Biochemist: A tryptophan at the very end of the chain marks this site on a bacterial HTH hxlR-type domain-containing protein. The binder is a nanobody, numbered sequentially along its chain.

Target: MNKSPGRWRRQPTPAAFVVLSDLLGRRWALRVIWELRGGALTFRALQAACGRISPSVLQARIHELSRLGIIERIPRLGYRLSASGEQLFLNLESLCDWAAGPEVAPKLKW

Starting nanobody: EVQLLESGGGLVQPGGSLRLSCAASGFTFSDEAMYWVRQAPGKGPEWVSTIVSSGGKTYYADSVKGRFTISRDNSKNTLYLQMNSLRAEDTAVYYCAKLGYDDDHLFAYYRGQGTLVTVSS

A model of the two together, with the target as the first chain:
């Protein structure tokens, strides 16, 4: 059995992870998810909550997140997190808590 | 525009207490985690404490745990730091701070002008 220096053997990255990481790595994607944490928002309310996002970028993020089943459209109410979007939000909240605490906050450039 | 105004600093003897306040405006305060950061003379900024947006979780630097308490009142858009059992090494300018994005959508740190705390015999 080879356990010493040599070529590092890698497992292929799962296709689902590649798709998800490419989407969530796009600007505003995580922010849109975050801003829907309190319930459904109309397009304009979501745009305002996100701040300086252009309508075309917001439309694209909404389309992409909807295709993955992370957000959903509710007639007259706008957009909300789906059940899987709520689970994703809980993971994001845990990451934000970690970033706000002693492991990360002291290292920020205050 | 984001504005953060600290107050409550002053001169206090070792072992004393002070309560700092920070009035916030220009953003939705209840949506934001808030931070206290301090800067002692001749030193770089030091993170002191964090409170999450809801107030349900708080975090402290080891140097202040058990002595300082961060709190917030979302109805008054105000952040607080109760400082007890003060020591000379707590002497610093204390800043209320938040994270955000600037007009160019670049990551930005926001802090006020600070309030001076001097702990001295």
């Amino acid at each position: 059995m080879n356990k010493s220096p040599g070529r590092w053997r890698r497992q292929p990255t799962p296709a689902a992870f590649v798709v998800l990481s490419d989407l969530l790595g796009r600007r505003w994607a995580l922010r849109v998810i975050w801003e829907l944490r309190g319930g459904a928002l109309t397009f304009r309310a979501l745009q305002a909550a996100c701040g300086r996002i252009s309508p075309s970028v917001l439309q694209a993020r909404i389309h992409e997140l909807s295709r993955l089943g992370i957000i959903e459209r509710i007639p007259r109410l706008g957009y909300r997190l789906s059940a899987s979007g709520e689970q994703l939000f809980l993971n994001l909240e845990s990451l934000c808590d970690w970033a706000a605490g002693p492991e990360v906050a002291p290292k920020l450039k205050w | 525009e984001v504005q953060l105004l600290e107050s409550g600093g002053g001169l206090v003897q070792p072992g004393g207490s002070l309560r700092l306040s920070c009035a916030a405006s220009g953003f939705t305060f209840s949506d934001e985690a808030m931070y206290w950061v301090r800067q002692a003379p001749g030193k770089g900024p030091e993170w002191v404490s964090t409170i999450v947006s809801s107030g349900g979780k708080t975090y402290y630097a080891d140097s202040v745990k058990g002595r300082f308490t961060i709190s917030r009142d979302n109805s008054k858009n105000t952040l607080y730091l109760q400082m007890n059992s003060l020591r000379a090494e707590d002497t610093a300018v204390y800043y209320c701070a938040k994270l955000g994005y600037d007009d160019d959508h670049l990551f930005a740190y926001y802090r006020g002008q600070g309030t001076l705390v001097t702990v001295s015999s």

Structural biologist: Every structure and outcome here is computed, with no binding measurements behind it.

Biochemist: What does Y35->S do in the nanobody's CDR1?

Structural biologist: It makes binding less likely, by the model. Serine removes an aromatic ring, but neither this candidate nor the start has a reliable placement on the target, so contacts cannot explain the result. The start stays the best design so far.

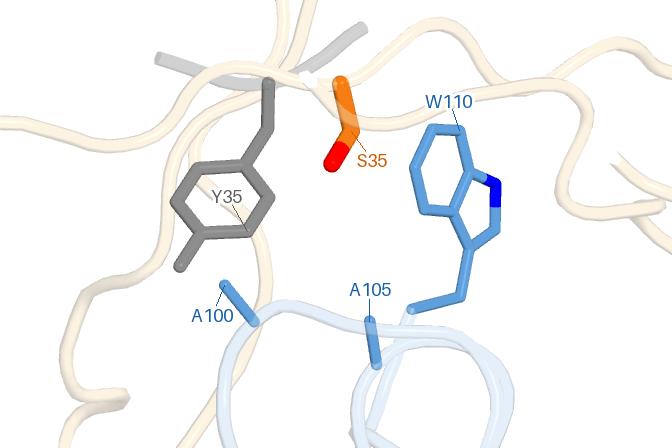
Y35->S is shown with target A100, A105 and W110, with the old side chain gray, the new one orange and target residues blue. These views use one predicted model apiece and draw its polar contacts as dashes; the text follows the consensus of the predictions, so the two can differ.

Biochemist: And Y101->W, in CDR3?

Structural biologist: This candidate is more likely to bind, by the model, and becomes the best design so far. The nanobody now takes a defined position, with W101 against target R31 and W34. The larger indole plausibly offers more surface to both the arginine and the aromatic ring.

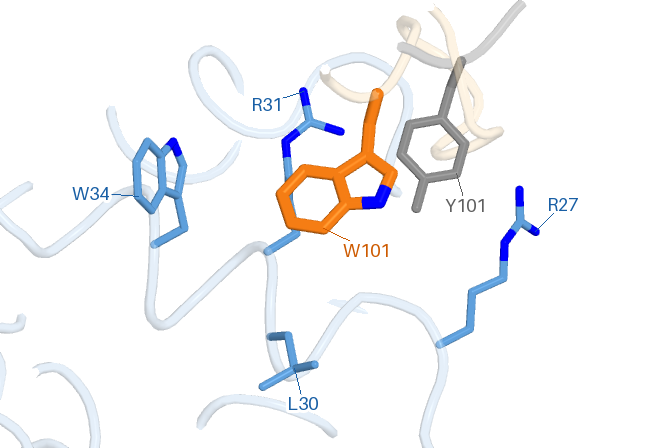
Y101->W is shown with target R27, L30, R31 and W34.

Biochemist: Building on W101, what about D103->H with Y109->W, both in CDR3?

Structural biologist: Predicted binding becomes far less likely. Binder D103 lies against target R52, their backbones hydrogen-bonded, while binder Y109 rests on target W110 and hydrogen-bonds to its backbone. The candidate has no dependable placement, and either substitution could be responsible.

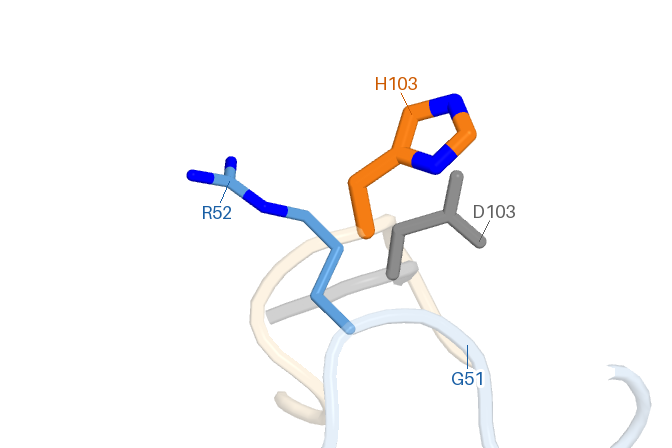
D103->H appears beside target G51 and R52.

Biochemist: How does H105->F fare in the same loop?

Structural biologist: The model finds it less likely to bind. Binder H105 sits against target W28 and R31, hydrogen-bonding to R31 and the W28 backbone. Phenylalanine keeps a ring but has no polar side-chain atoms, which may be why the complex becomes uncertain.

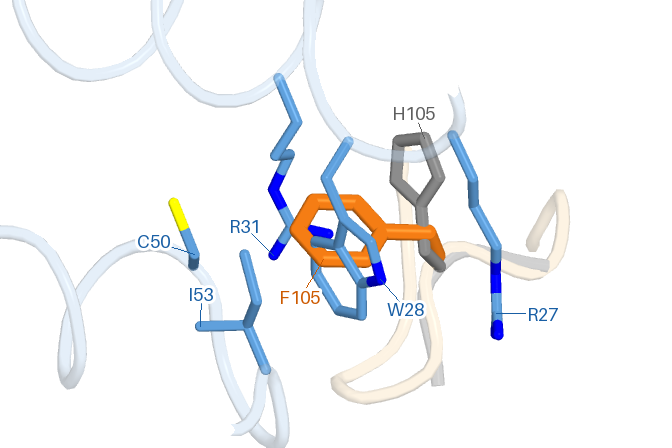
H105->F is laid onto the earlier pose, near target R27, W28 and R31.

Biochemist: What happens with T50->F in CDR2?

Structural biologist: Binding is much less likely in the prediction. Binder T50 nestles against target A100 and hydrogen-bonds to its backbone. With phenylalanine, no clear arrangement emerges. Its ring cannot supply that bond and may be too bulky for the space.

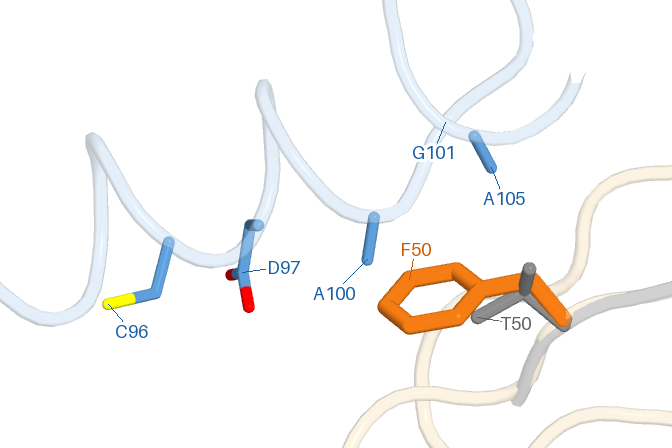
T50->F is overlaid on the earlier pose, with target D97, A100 and G101.

Biochemist: And T50->D together with D104->S in CDR3?

Structural biologist: That pair is also far less likely to bind, by the model, and has no settled position. Binder D104 normally forms a salt bridge with target R52 and a backbone hydrogen bond to target R27. Serine gives up the charge, while aspartate at 50 puts a charge where threonine meets target A100. Both could be costly.

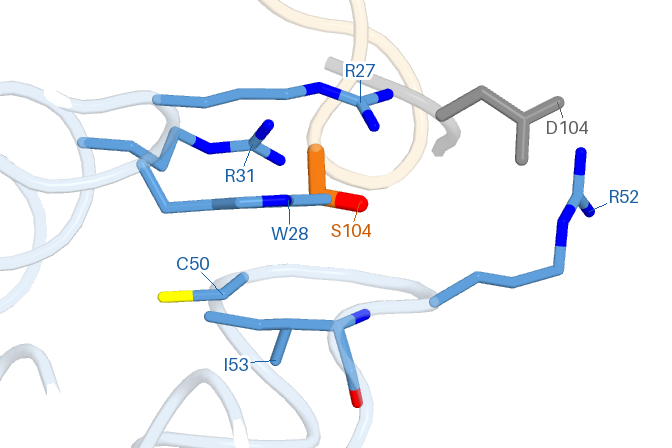
D104->S is laid onto the earlier pose, near target R27, W28 and R52.

Biochemist: What about D31->R in CDR1, combined with W101->Y?

Structural biologist: The modelled chance of binding falls, and the placement becomes unreliable. Binder D31 touches target W34 and forms a salt bridge with target R37, which an arginine would probably repel. But the candidate also gives up the indole against target R31 and W34, so charge cannot take all the blame.

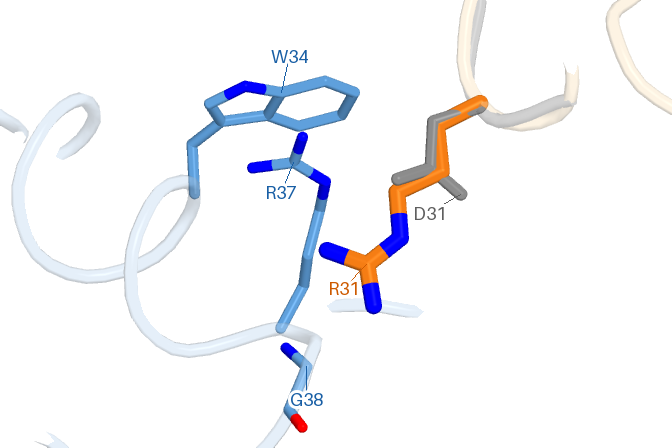
D31->R is overlaid on the earlier pose, beside target W34, R37 and G38.

Biochemist: Suppose the substitutions are W101->Q and Y109->M.

Structural biologist: Then the nanobody is less likely to bind, according to the model. Q101 only grazes target R31, where tryptophan covers both R31 and W34. M109 lies along target L108, K109 and W110 but lacks tyrosine's hydrogen bond. Elsewhere, binder D31, Y35 and V52 lose their packing against target R37, A100 and D97, respectively, suggesting a wider loosening.

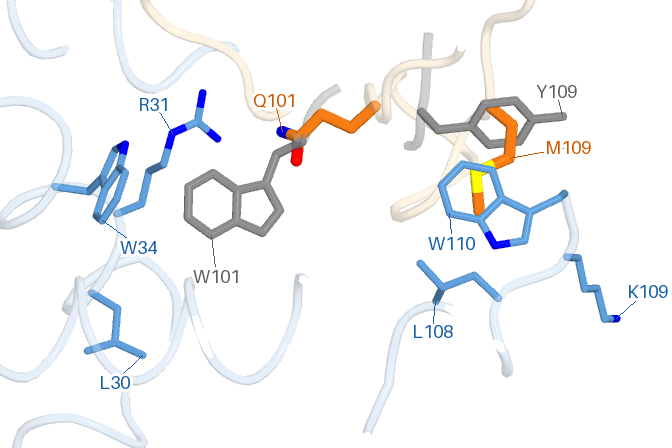
W101->Q and Y109->M are shown with target R31, W34, L108, K109 and W110.

Biochemist: What does Y109->E do alone?

Structural biologist: It leaves the candidate far less likely to bind in the model, with no trustworthy pose. A flexible, charged side chain replaces the ring resting on target W110. The likely lesson is that this patch needs a broad packing surface, even with target K109 nearby.

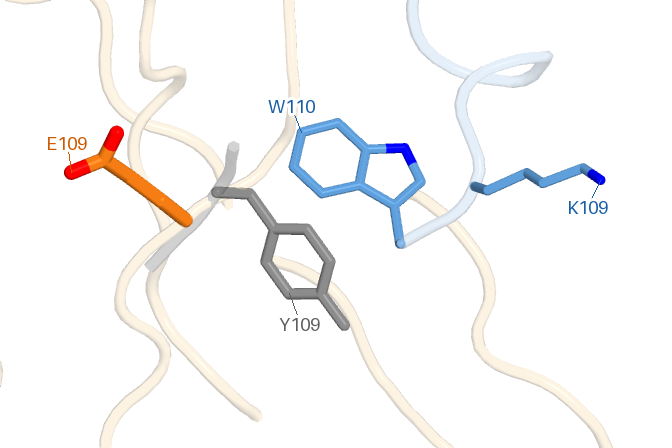
Y109->E is laid onto the earlier pose, beside target K109 and W110.

Biochemist: How about Y35->N with D104->E?

Structural biologist: The predicted likelihood of binding drops sharply. Asparagine removes the ring that binder Y35 sets against target A100 and W110. Glutamate keeps the charge that pairs with target R52 but holds it farther out. With the complex unresolved, the contacts cannot say which matters more.

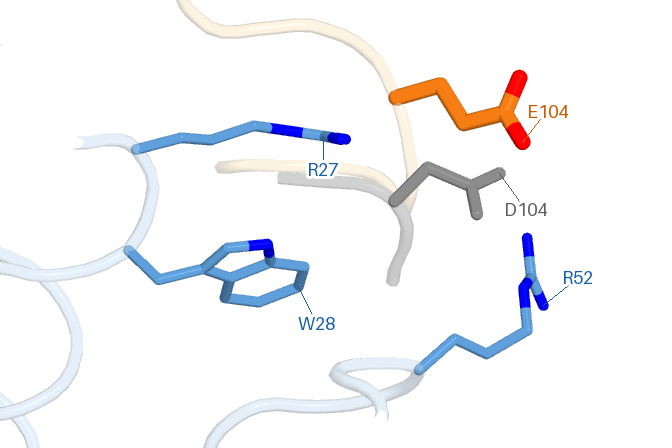
D104->E is overlaid on the earlier pose, with target R27, W28 and R52.

Biochemist: And W101->V with Y109->M?

Structural biologist: Less likely to bind, by the model, and without a clear placement. Both positions stay hydrophobic but lose their rings, one facing target R31 and W34, the other target W110. Hydrophobicity alone seems insufficient at one or both.

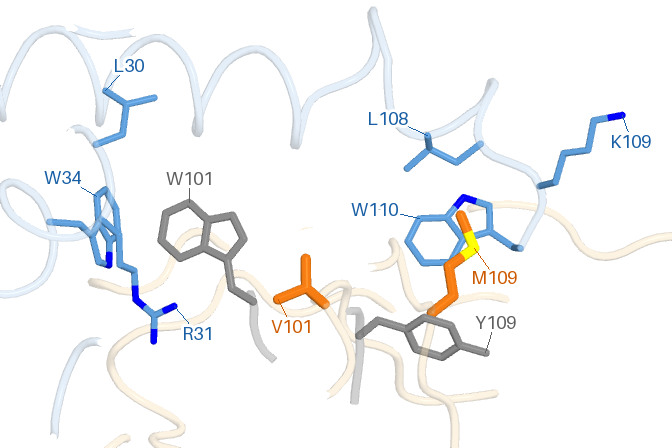
W101->V and Y109->M appear with target R31, W34, L108, K109 and W110.

Biochemist: What about D104->Q by itself?

Structural biologist: The model rates binding as less likely and cannot position the nanobody with confidence. Glutamine is neutral and longer than aspartate, so it may both forfeit the salt bridge to target R52 and disturb the backbone bond to target R27. The best design so far still carries only Y101->W.

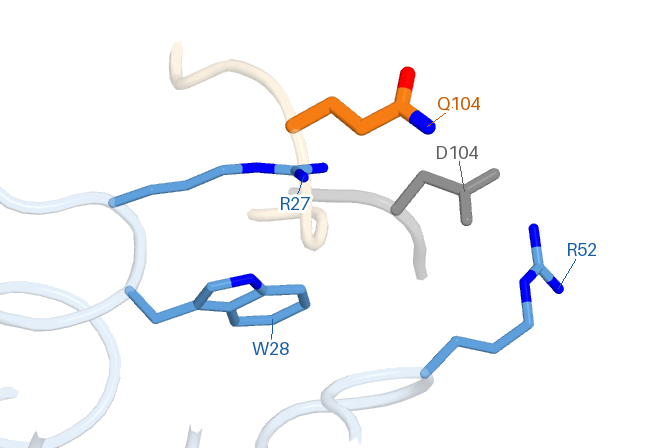
D104->Q is laid onto the earlier pose, near target R27, W28 and R52.

Biochemist: What comes of H105->N with Y109->F?

Structural biologist: Binding becomes more likely, by the model, and both substitutions carry forward. N105 still leans on target W28 and hydrogen-bonds to target R31, though histidine's bond to the W28 backbone and its packing against R31 are gone. F109 loses the hydrogen bond to target W110 but lies along L108 and K109 as well as W110. A compact polar group or the broader ring contact could explain the gain, but neither is isolated.

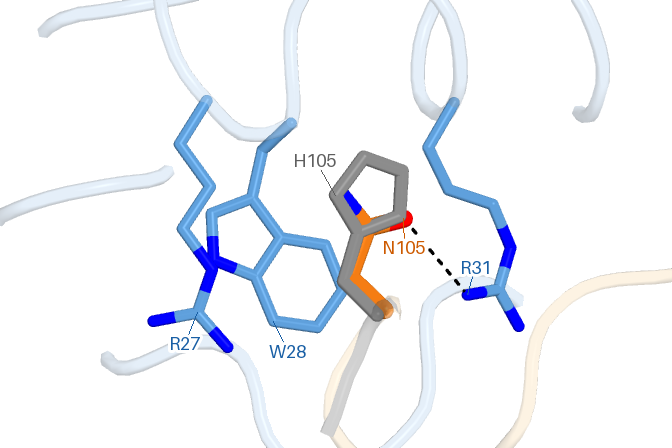
H105->N is shown with target R27, W28 and R31.

Biochemist: From there, what about V52->A in CDR2 with D103->E?

Structural biologist: This candidate is predicted to be much less likely to bind. Binder V52 rests against target D97, which alanine hardly reaches. E103 keeps aspartate's packing and backbone hydrogen bond with target R52. The visible loss is at binder position 52, although the longer acid may have its own cost.

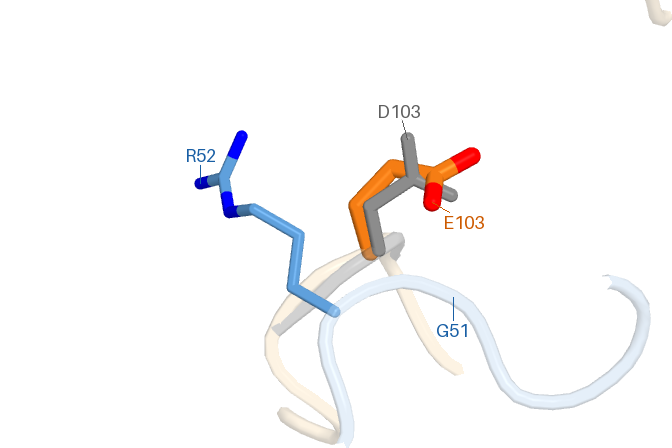
D103->E appears beside target G51 and R52.

Biochemist: And E32->Y with Y35->M, both in CDR1?

Structural biologist: By the model, binding is far less likely. Binder E32 only brushes target W34, whereas Y32 presses against it and adds a hydrogen bond. M35 still meets target A100 and W110. Yet binder D31, Y59 and F109 lose their packing against target W34, A100 and L108, respectively. A local gain seems to come at the expense of the surrounding fit.

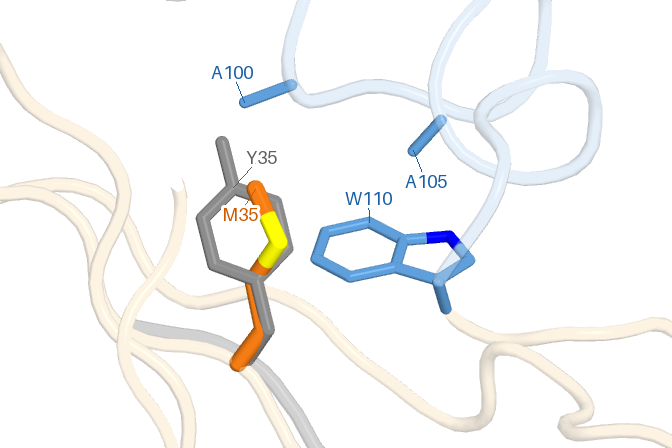
Y35->M is shown with target A100, A105 and W110.

Biochemist: What does D31->K do?

Structural biologist: It lowers the computed likelihood of binding. Lysine still touches target R37 and makes a backbone hydrogen bond to it, but the salt bridge and the contact with target W34 disappear. Binder Y59 also slips off target A100. Together with the earlier arginine candidate, this suggests that R37 prefers an acidic partner.

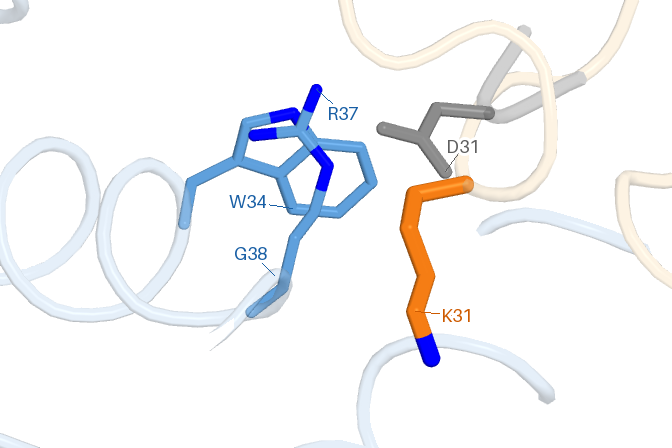
D31->K appears with target W34, R37 and G38.

Biochemist: How does Y59->H in CDR2 fare alongside D104->E?

Structural biologist: The pair is far less likely to bind in the prediction. Binder Y59 spans target A100, G101 and P102, and the smaller histidine misses A100. E104 keeps aspartate's interactions, adding a salt bridge to target R27 and packing against target R52, while binder D31 loses target W34. The extra charge pairing apparently cannot offset the lost packing, or the longer acid itself shifts the fit.

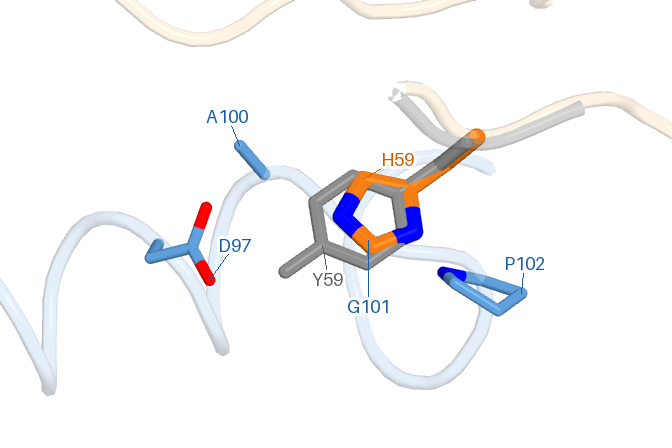
Y59->H is shown with target D97, A100, G101 and P102.

Biochemist: What about G55->S in CDR2 with F109->Y?

Structural biologist: The model makes this candidate more likely to bind, so it becomes the best design so far. Glycine has no steady target contact, while S55 lightly touches target D97. Y109 keeps the ring along target L108, K109 and W110 and adds a hydrogen bond to the K109 backbone. That bond is a plausible contributor, but serine may also help by steadying its loop.

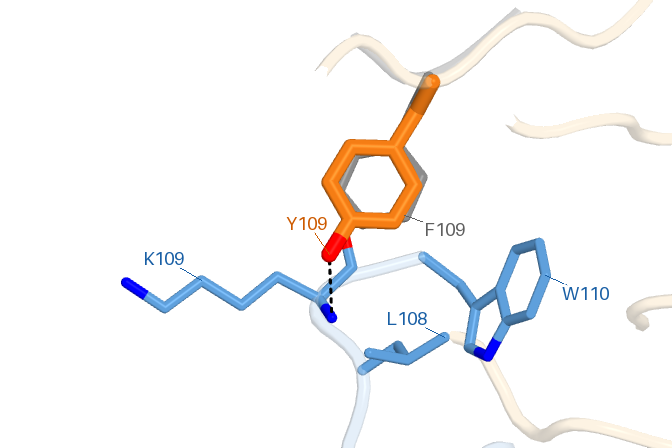
F109->Y appears beside target L108, K109 and W110.

Biochemist: And E32->W with Y35->W?

Structural biologist: Modelled binding becomes much less likely. W32 makes fuller contact with target W34 than glutamate does, and W35 reaches target A105 and L108 in addition to A100 and W110. However, binder Y109 loses its packing against target L108 and K109, along with its hydrogen bond. The added bulk may displace the target's tail.

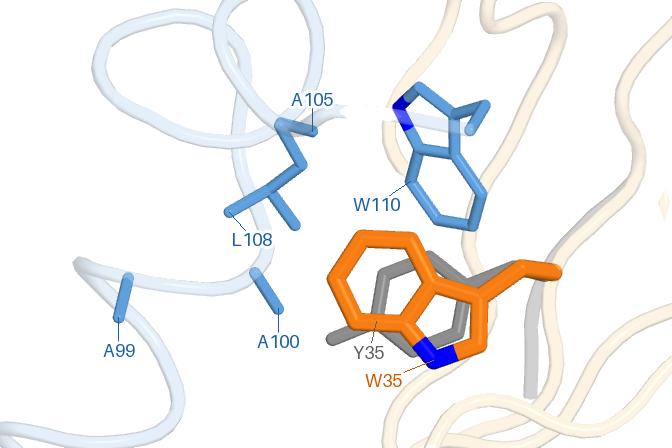
Y35->W is shown with target A100, A105, L108 and W110.

Biochemist: Which design ranks highest overall?

Structural biologist: The one carrying G55->S, Y101->W and H105->N, with tyrosine at 109 as in the start. By the model, it is far more likely to bind than the starting nanobody, though its predicted interface is only moderately confident.

Its sequence is: EVQLLESGGGLVQPGGSLRLSCAASGFTFSDEAMYWVRQAPGKGPEWVSTIVSSSGKTYYADSVKGRFTISRDNSKNTLYLQMNSLRAEDTAVYYCAKLGWDDDNLFAYYRGQGTLVTVSS

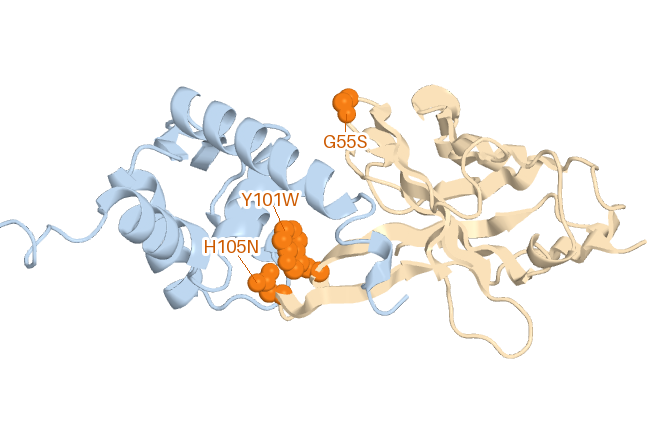
The whole complex shows the target in pale blue and the binder in pale orange, with the substituted side chains S55, W101 and N105 as orange spheres.

Biochemist: So what does this target want from a binder?

Structural biologist: The predictions favor a hydrophobic cradle for target W110, built from binder Y35, A97, L99 and Y109 and framework residues V37, P45 and W47. Tyrosine suits position 35. Position 109 appears to want a six-membered aromatic ring, with tyrosine also able to bond to the target's backbone.

On the arginine-rich part of the site, they favor tryptophan at binder position 101, against target L30, R31 and W34, the only gain traced to a single substitution. Around it, they favor a hydrogen-bonding side chain such as asparagine at binder 105, and aspartates at binder 31 and 104 to pair with target R37 and R52. Binder D102 and D103 add backbone hydrogen bonds. In CDR2, a small polar T50, a branched V52 and an aromatic Y59 fit the target's stretch from D97 to P102.

They disfavor a positive charge at binder 31, phenylalanine at 50 or 105, a neutral replacement at 104 and an acid at 109. Paired changes that put large rings at 32 and replace Y35 also fare poorly, a reminder to weigh each new contact against those lost elsewhere.